Engineer: The target is a bacteriocin from Clostridium.

Target sequence: MLVKFKNIGHSKKNFEKEIEEINYEKMLSCVTPYCCSSASSICFSFTNKEKTKGNVNANFHTIGYFEIVC

Starting minibinder: NNSNIMFDFNSEEDVERHLKMVKEAAKKGMKRSLISQSKAAIAAIEAGESDPESKSLLRQMAATVDSPALKKKILRMLKELVAEFEAELQ

Here is the predicted structure of the unmutated complex.
Amino acid sequence: MLVKFKNIGHSKKNFEKEIEEINYEKMLSCVTPYCCSSASSICFSFTNKEKTKGNVNANFHTIGYFEIVC
Amino acid sequence: NNSNIMFDFNSEEDVERHLKMVKEAAKKGMKRSLISQSKAAIAAIEAGESDPESKSLLRQMAATVDSPALKKKILRMLKELVAEFEAELQ
């Protein structure tokens, strides 16, 4: 599965990663190199019912976006 | 437990987990910020409004949930959280 990350962190980094499954550890490993926040403050939320789009959040605030391309 | 940090706000279980995390964070020193965000989410639910561009996770949860029953539960839980933490700030 290809995951598109947009506007990640203060640098507004855009990138794509091929990952085998969508889970917290895989998603976290993709974004932590570009985030100043501690890994424990990062969570993900889906914004659609299909669970193909969502937000990257730190300390209860959105710091970027993701899209899963199937 | 790792799946519990990826939230589907159309899931009652995930909404409950998210609100428990909010409560724990408020106990650890984010009280004023989380009270403010909770009040904004309450206002949005009561007005029937959504702001999908909000950077507030609580407001995004309120905008994402489409179940009337789940919205009512969220409203109750947020009001209880605000009341509890405002009393603690006195």
């Amino acid at each position: 599965m290809l995951v598109k990350f947009k506007n990640i962190g203060h640098s507004k980094k855009n990138f794509e990663k091929e990952i085998e499954e969508i889970n917290y550890e895989k998603m976290l490993s993709c974004v932590t190199p570009y985030c100043c926040s501690s890994a424990s403050s990062i969570c993900f939320s889906f914004t659609n019912k299909e669970k193909t789009k969502g937000n990257v959040n730190a300390n209860f605030h959105t710091i970027g976006y993701f899209e899963i391309v199937c | 437990n790792n799946s519990n940090i990826m939230f589907d706000f159309n899931s009652e279980e995930d909404v409950e987990r998210h609100l428990k995390m909010v409560k724990e964070a408020a106990k650890k020193g984010m009280k004023r910020s989380l009270i403010s965000q909770s009040k904004a989410a309450i206002a949005a639910i009561e007005a029937g409004e959504s702001d999908p561009e909000s950077k507030s996770l609580l407001r995004q949860m309120a905008a994402t949930v489409d179940s009337p029953a789940l919205k009512k539960k969220i409203l109750r839980m947020l009001k209880e959280l605000v009341a509890e933490f405002e009393a603690e700030l006195q």

Analyst: All structures and shifts in binding discussed here are computed predictions, not experimental observations.

Engineer: What does Asn2Ser/Phe9Ile do to the binder?

Analyst: Both are loop positions: Asn2 grazes target Tyr24 and Glu25, and Phe9 rests against target Ser45. The pair is predicted to be very harmful and is dropped. The binder cannot be placed reliably, so no contacts explain the loss.

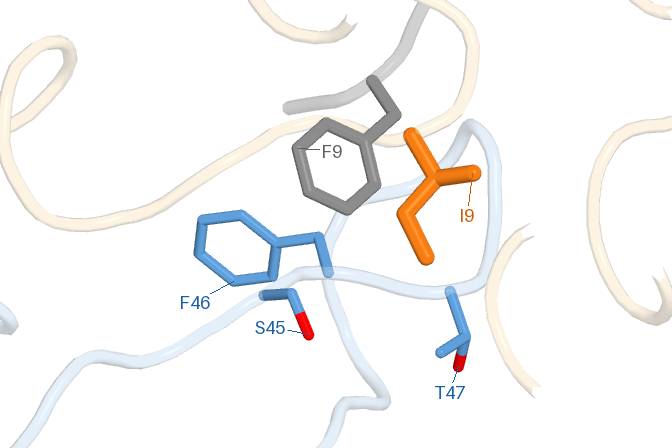
Binder Phe9Ile near target Ser45, Phe46 and Thr47, with the old side chain gray, the new one orange and target residues blue. Each close-up shows one of several predicted models, with close polar atoms joined by dashes; the text counts only contacts that most of the models share.

Engineer: And Ile5Lys?

Analyst: Loop residue Ile5 lies against target Tyr24 and Cys43, its backbone hydrogen-bonded to that of target Phe44. This candidate is predicted to bind far better and becomes the baseline. Lysine keeps those contacts and adds a hydrogen bond to the target's Ser40 backbone, although binder Asp8 loses its salt bridge to target Lys51. Its hydrocarbon stem probably substitutes for isoleucine while its amine reaches a new partner.

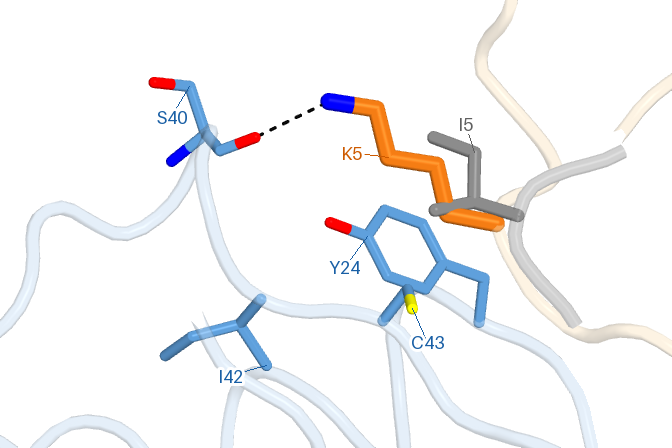
Binder Ile5Lys with target Tyr24, Ser40, Ile42 and Cys43.

Engineer: What about Asp8Val in the same loop?

Analyst: Asp8 still touches target Lys51. The candidate scores far below the baseline. Valine contacts target Phe46 and Lys51, while binder Met6 loses target Ile22. An acid may suit the neighboring lysine even without a salt bridge, or branched valine may shift the loop.

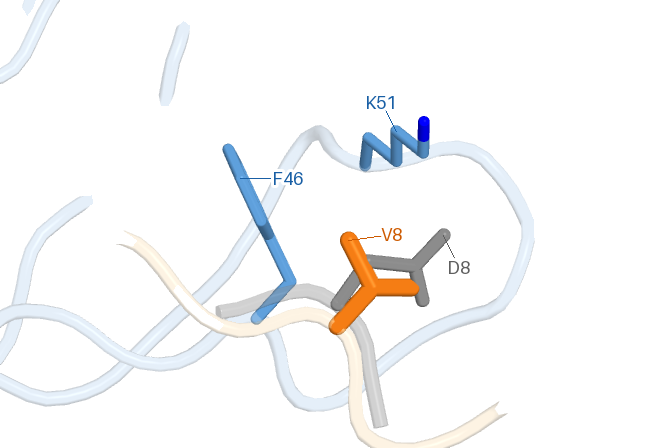
Binder Asp8Val with target Phe46 and Lys51.

Engineer: How does Met6Trp/Gln60Lys fare?

Analyst: Loop residue Met6 nestles among target Ile22, Asn23, Tyr24, Met27, Phe44 and Phe46. Gln60, in helix 3, hydrogen-bonds to target Ser45, Asn55 and Thr62. The pair is predicted to diminish binding sharply. Tryptophan adds target Phe66 and binder Asp8 regains its salt bridge, but Lys60 merely touches target Asn55 and Thr62. Lost hydrogen bonds or tryptophan's bulk could be responsible.

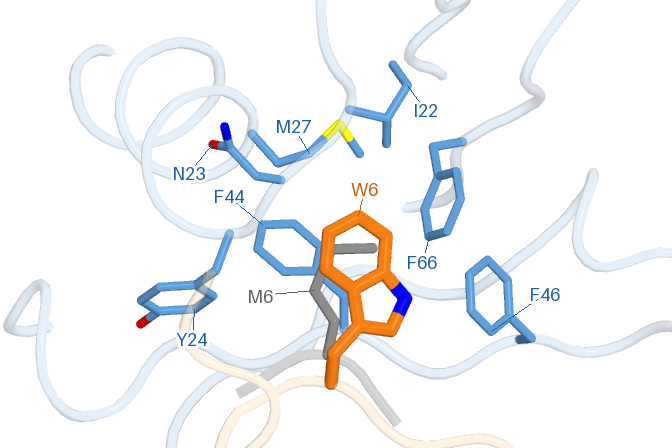
Binder Met6Trp amid target residues including Tyr24, Met27, Phe44, Phe46 and Phe66.

Engineer: And Lys5Tyr/Phe7Ala?

Analyst: Lys5 reaches target Tyr24, Ser40 and Cys43. Phe7, also in the loop, touches target Cys43 and pairs backbones with target Phe44 and Phe46. This candidate badly underperforms in silico. Backbone pairing survives, Ala7 meets target Ser45 and binder Asp8's salt bridge returns, but the Ser40 bond disappears and both positions lose Cys43. Those losses probably matter, though neither change can be blamed alone.

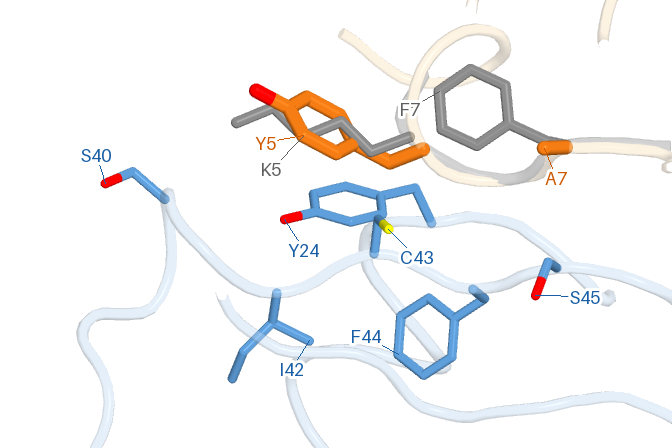
Binder Lys5Tyr/Phe7Ala with target Tyr24, Ser40, Cys43, Phe44 and Ser45.

Engineer: What happens with Ser56Thr?

Analyst: This loop serine only brushes target Phe60 and His61. The change is predicted to be harmless but brings no gain, so serine stays. Threonine is equally peripheral, its extra methyl apparently finding little to grip.

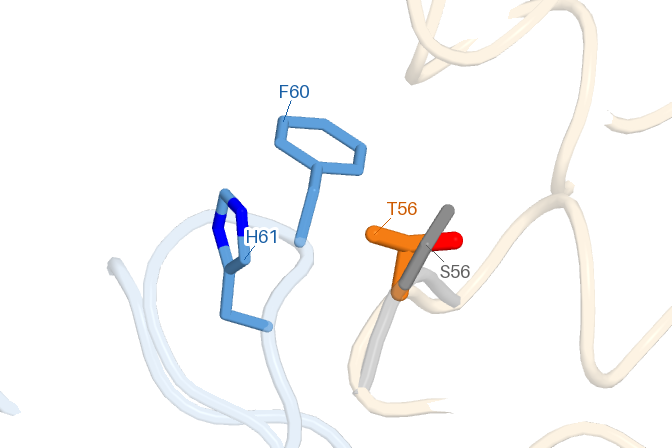
Binder Ser56Thr with target Phe60 and His61.

Engineer: And Phe9Leu/Met21Ile?

Analyst: Phe9 touches target Ser45, and Met21, in helix 1, touches target Phe60. The candidate is predicted to bind far worse. Both contacts persist, Leu9 adds a backbone hydrogen bond with target Phe46, and binder Asn10 engages target Thr47 and Lys49. However, binder Met6 loses target Ile22 and Met27. The loop may gain at one end at the other's expense, or branched isoleucine may fit Phe60 poorly.

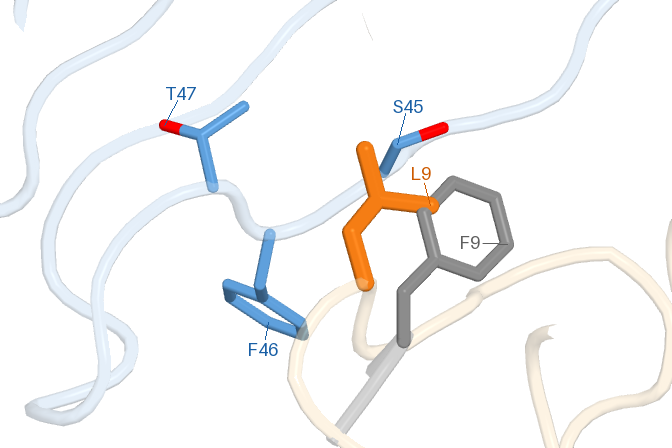
Binder Phe9Leu with target Ser45, Phe46 and Thr47.

Engineer: What does Phe7Tyr do?

Analyst: Phe7 meets target Cys43 and the backbone of target Phe44 and Phe46. The candidate scores level with the baseline and is not kept. Tyrosine preserves all of this, suggesting that either ring serves.

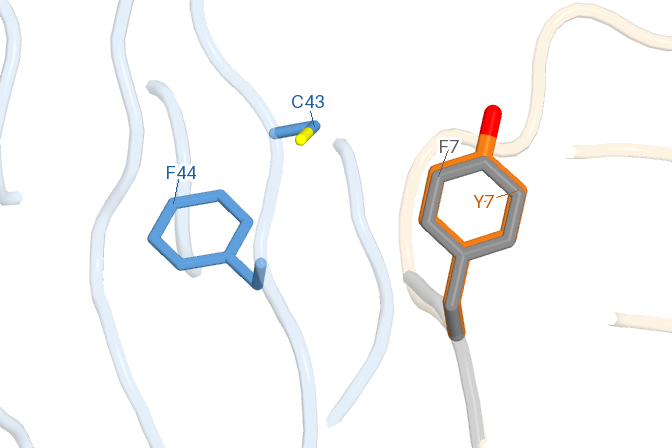
Binder Phe7Tyr with target Cys43 and Phe44.

Engineer: And Met21Phe?

Analyst: Met21 leans on target Phe60. Predicted binding is about the same, so methionine remains. Phenylalanine meets the same ring, probably offering comparable nonpolar contact.

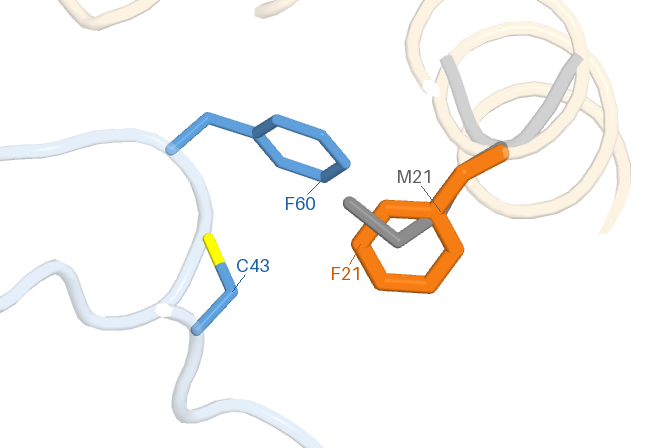
Binder Met21Phe with target Cys43 and Phe60.

Engineer: How about Pro52Val/Thr64Val?

Analyst: Loop residue Pro52 has no lasting target contact, while Thr64, in helix 3, skims target Phe46 and Thr47. The pair is predicted to be helpful and joins the baseline. Contacts remain much the same and do not explain the gain. Valine suits a helix somewhat better than threonine, but either change could contribute.

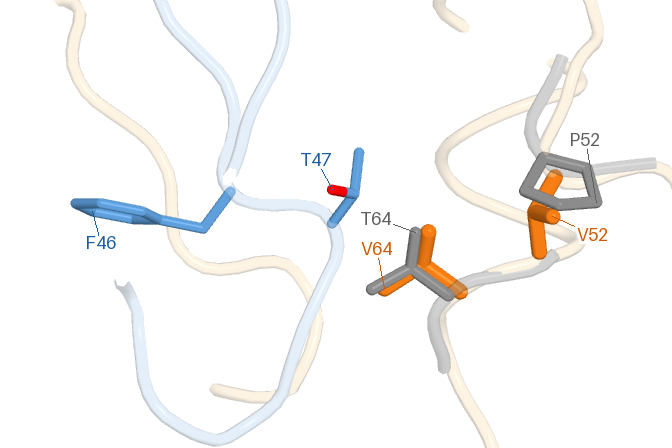
Binder Pro52Val/Thr64Val with target Phe46 and Thr47.

Engineer: And Asn10Arg?

Analyst: Loop residue Asn10 lightly touches target Lys49. The change is predicted to be neutral and is left out. Arginine lies against target Asn48 and Lys49, but binder Asp66 loses its salt bridge to that lysine. A like-charge approach between binder Lys55 and target Lys12 also disappears, so gains and losses may cancel.

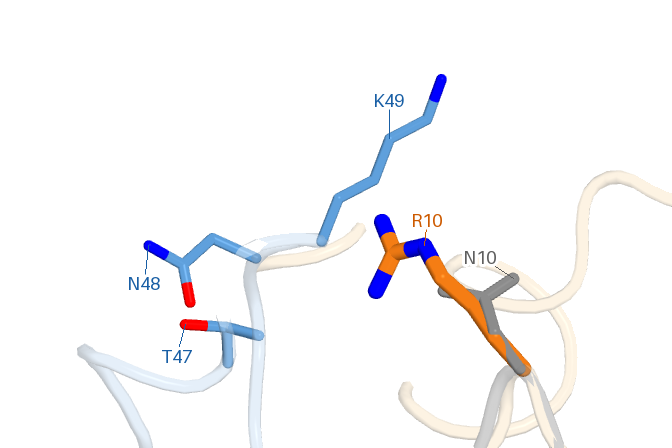
Binder Asn10Arg with target Thr47, Asn48 and Lys49.

Engineer: What comes of Gln37Met/Asp66Glu?

Analyst: Gln37, in helix 2, grazes target Phe60 and His61, and loop residue Asp66 forms that salt bridge with target Lys49. The candidate roughly ties in silico, so the baseline stands. Methionine settles against His61, and glutamate keeps the bridge, suggesting that either acid can reach.

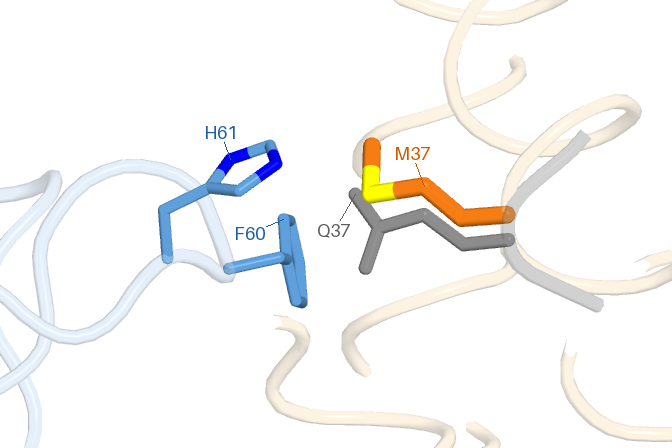
Binder Gln37Met with target Phe60 and His61.

Engineer: And His18Phe/Leu75Ala?

Analyst: His18, in helix 1, just reaches target Phe60, while Leu75, in helix 4, makes no consistent target contact. The pair is predicted to boost binding and is carried forward. Phe18 now sits against Phe60, and Ala75 stays off the interface. Better nonpolar enclosure of the target ring is a plausible cause, though neither change is assessed alone.

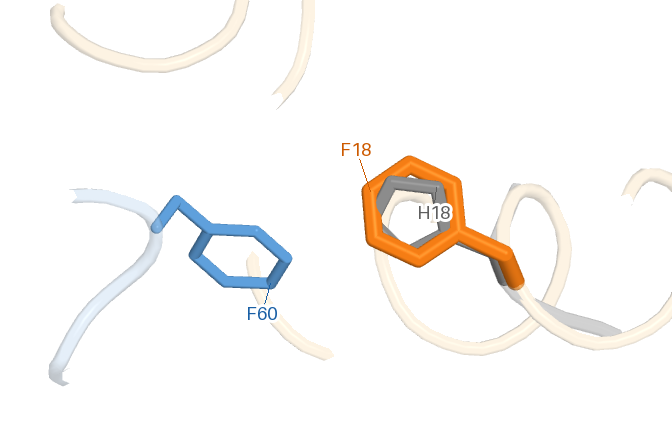
Binder His18Phe with target Phe60.

Engineer: What about Phe7Tyr/Ser56Thr on this baseline?

Analyst: Phe7 still engages target Cys43, Phe44 and Phe46, and Ser56 skirts target Phe60 and His61. Predicted binding hardly moves, and neither change is kept. The replacements retain those contacts, though binder Met21 loses a contact with target Cys43, apparently at little cost.

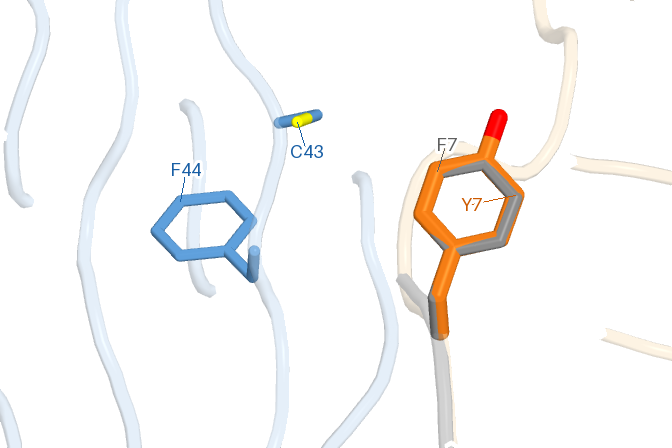
Binder Phe7Tyr beside target Cys43 and Phe44.

Engineer: And Ser56Thr alone here?

Analyst: Ser56 sits at the fringe of target Phe60 and His61. The change is again predicted to be harmless, and the baseline holds. Threonine's contact is probably just too slight to matter.

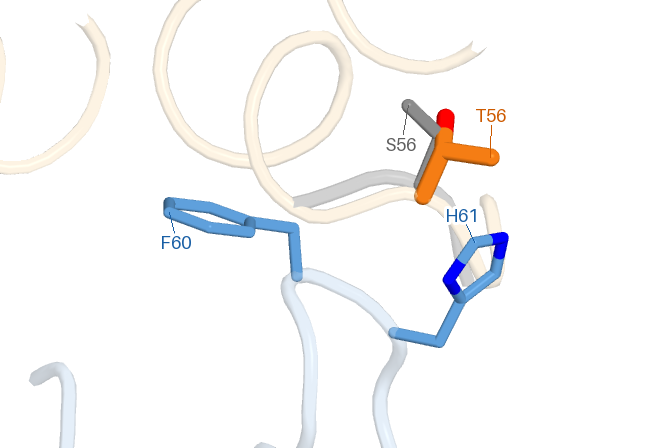
Binder Ser56Thr beside target Phe60 and His61.

Engineer: How does Phe7Tyr/Met21Phe compare?

Analyst: Both original residues touch target Cys43, with Phe7 also bonded to target Phe44 and Phe46 and Met21 against target Phe60. The candidate scores about even and is not adopted. All these contacts persist, consistent with each change being tolerated separately.

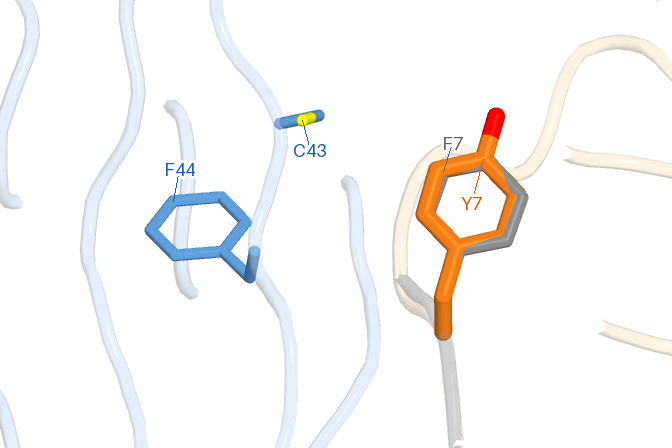
Binder Phe7Tyr near target Cys43 and Phe44.

Engineer: Which design is best overall?

Analyst: The one carrying Ile5Lys/His18Phe/Pro52Val/Thr64Val/Leu75Ala, which has a confidently modelled interface and is predicted to bind far better than the start.

Its sequence: NNSNKMFDFNSEEDVERFLKMVKEAAKKGMKRSLISQSKAAIAAIEAGESDVESKSLLRQMAAVVDSPALKKKIARMLKELVAEFEAELQ

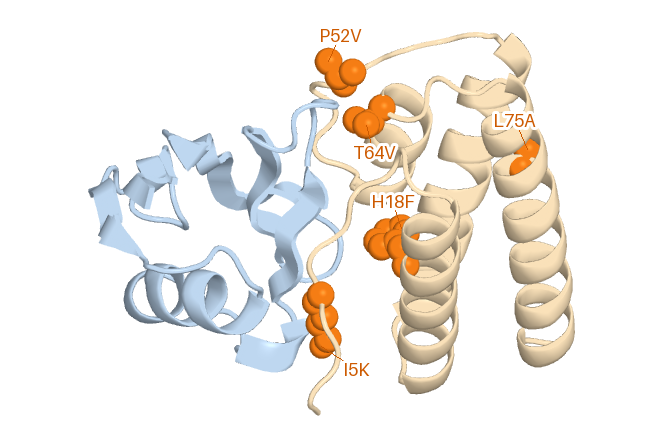
The final complex, with the target pale blue, the binder pale orange and side chains that differ from the start as orange spheres.

Engineer: What does this target want from a binder?

Analyst: The predictions favor a binder loop that pairs backbones with target Phe44 and Phe46. Along it, they favor lysine at 5 reaching target Ser40, methionine at 6 in a largely nonpolar pocket, phenylalanine or tyrosine at 7, aspartate at 8 and probably phenylalanine at 9.

They also favor surrounding target Phe60 with nonpolar binder residues: Phe18, methionine or phenylalanine at 21, Val22, Ala25, Met30, Leu34 and Leu57. Binder Gln60 supplies hydrogen bonds to target Ser45, Asn55 and Thr62, and either acid at 66 pairs with target Lys49.

They argue against valine at binder position 8 and, on evidence from paired changes only, against tyrosine at 5, tryptophan at 6, alanine at 7, leucine or isoleucine at 9, isoleucine at 21 and lysine at 60. An added contact does not assure better predicted binding when existing ones are disturbed.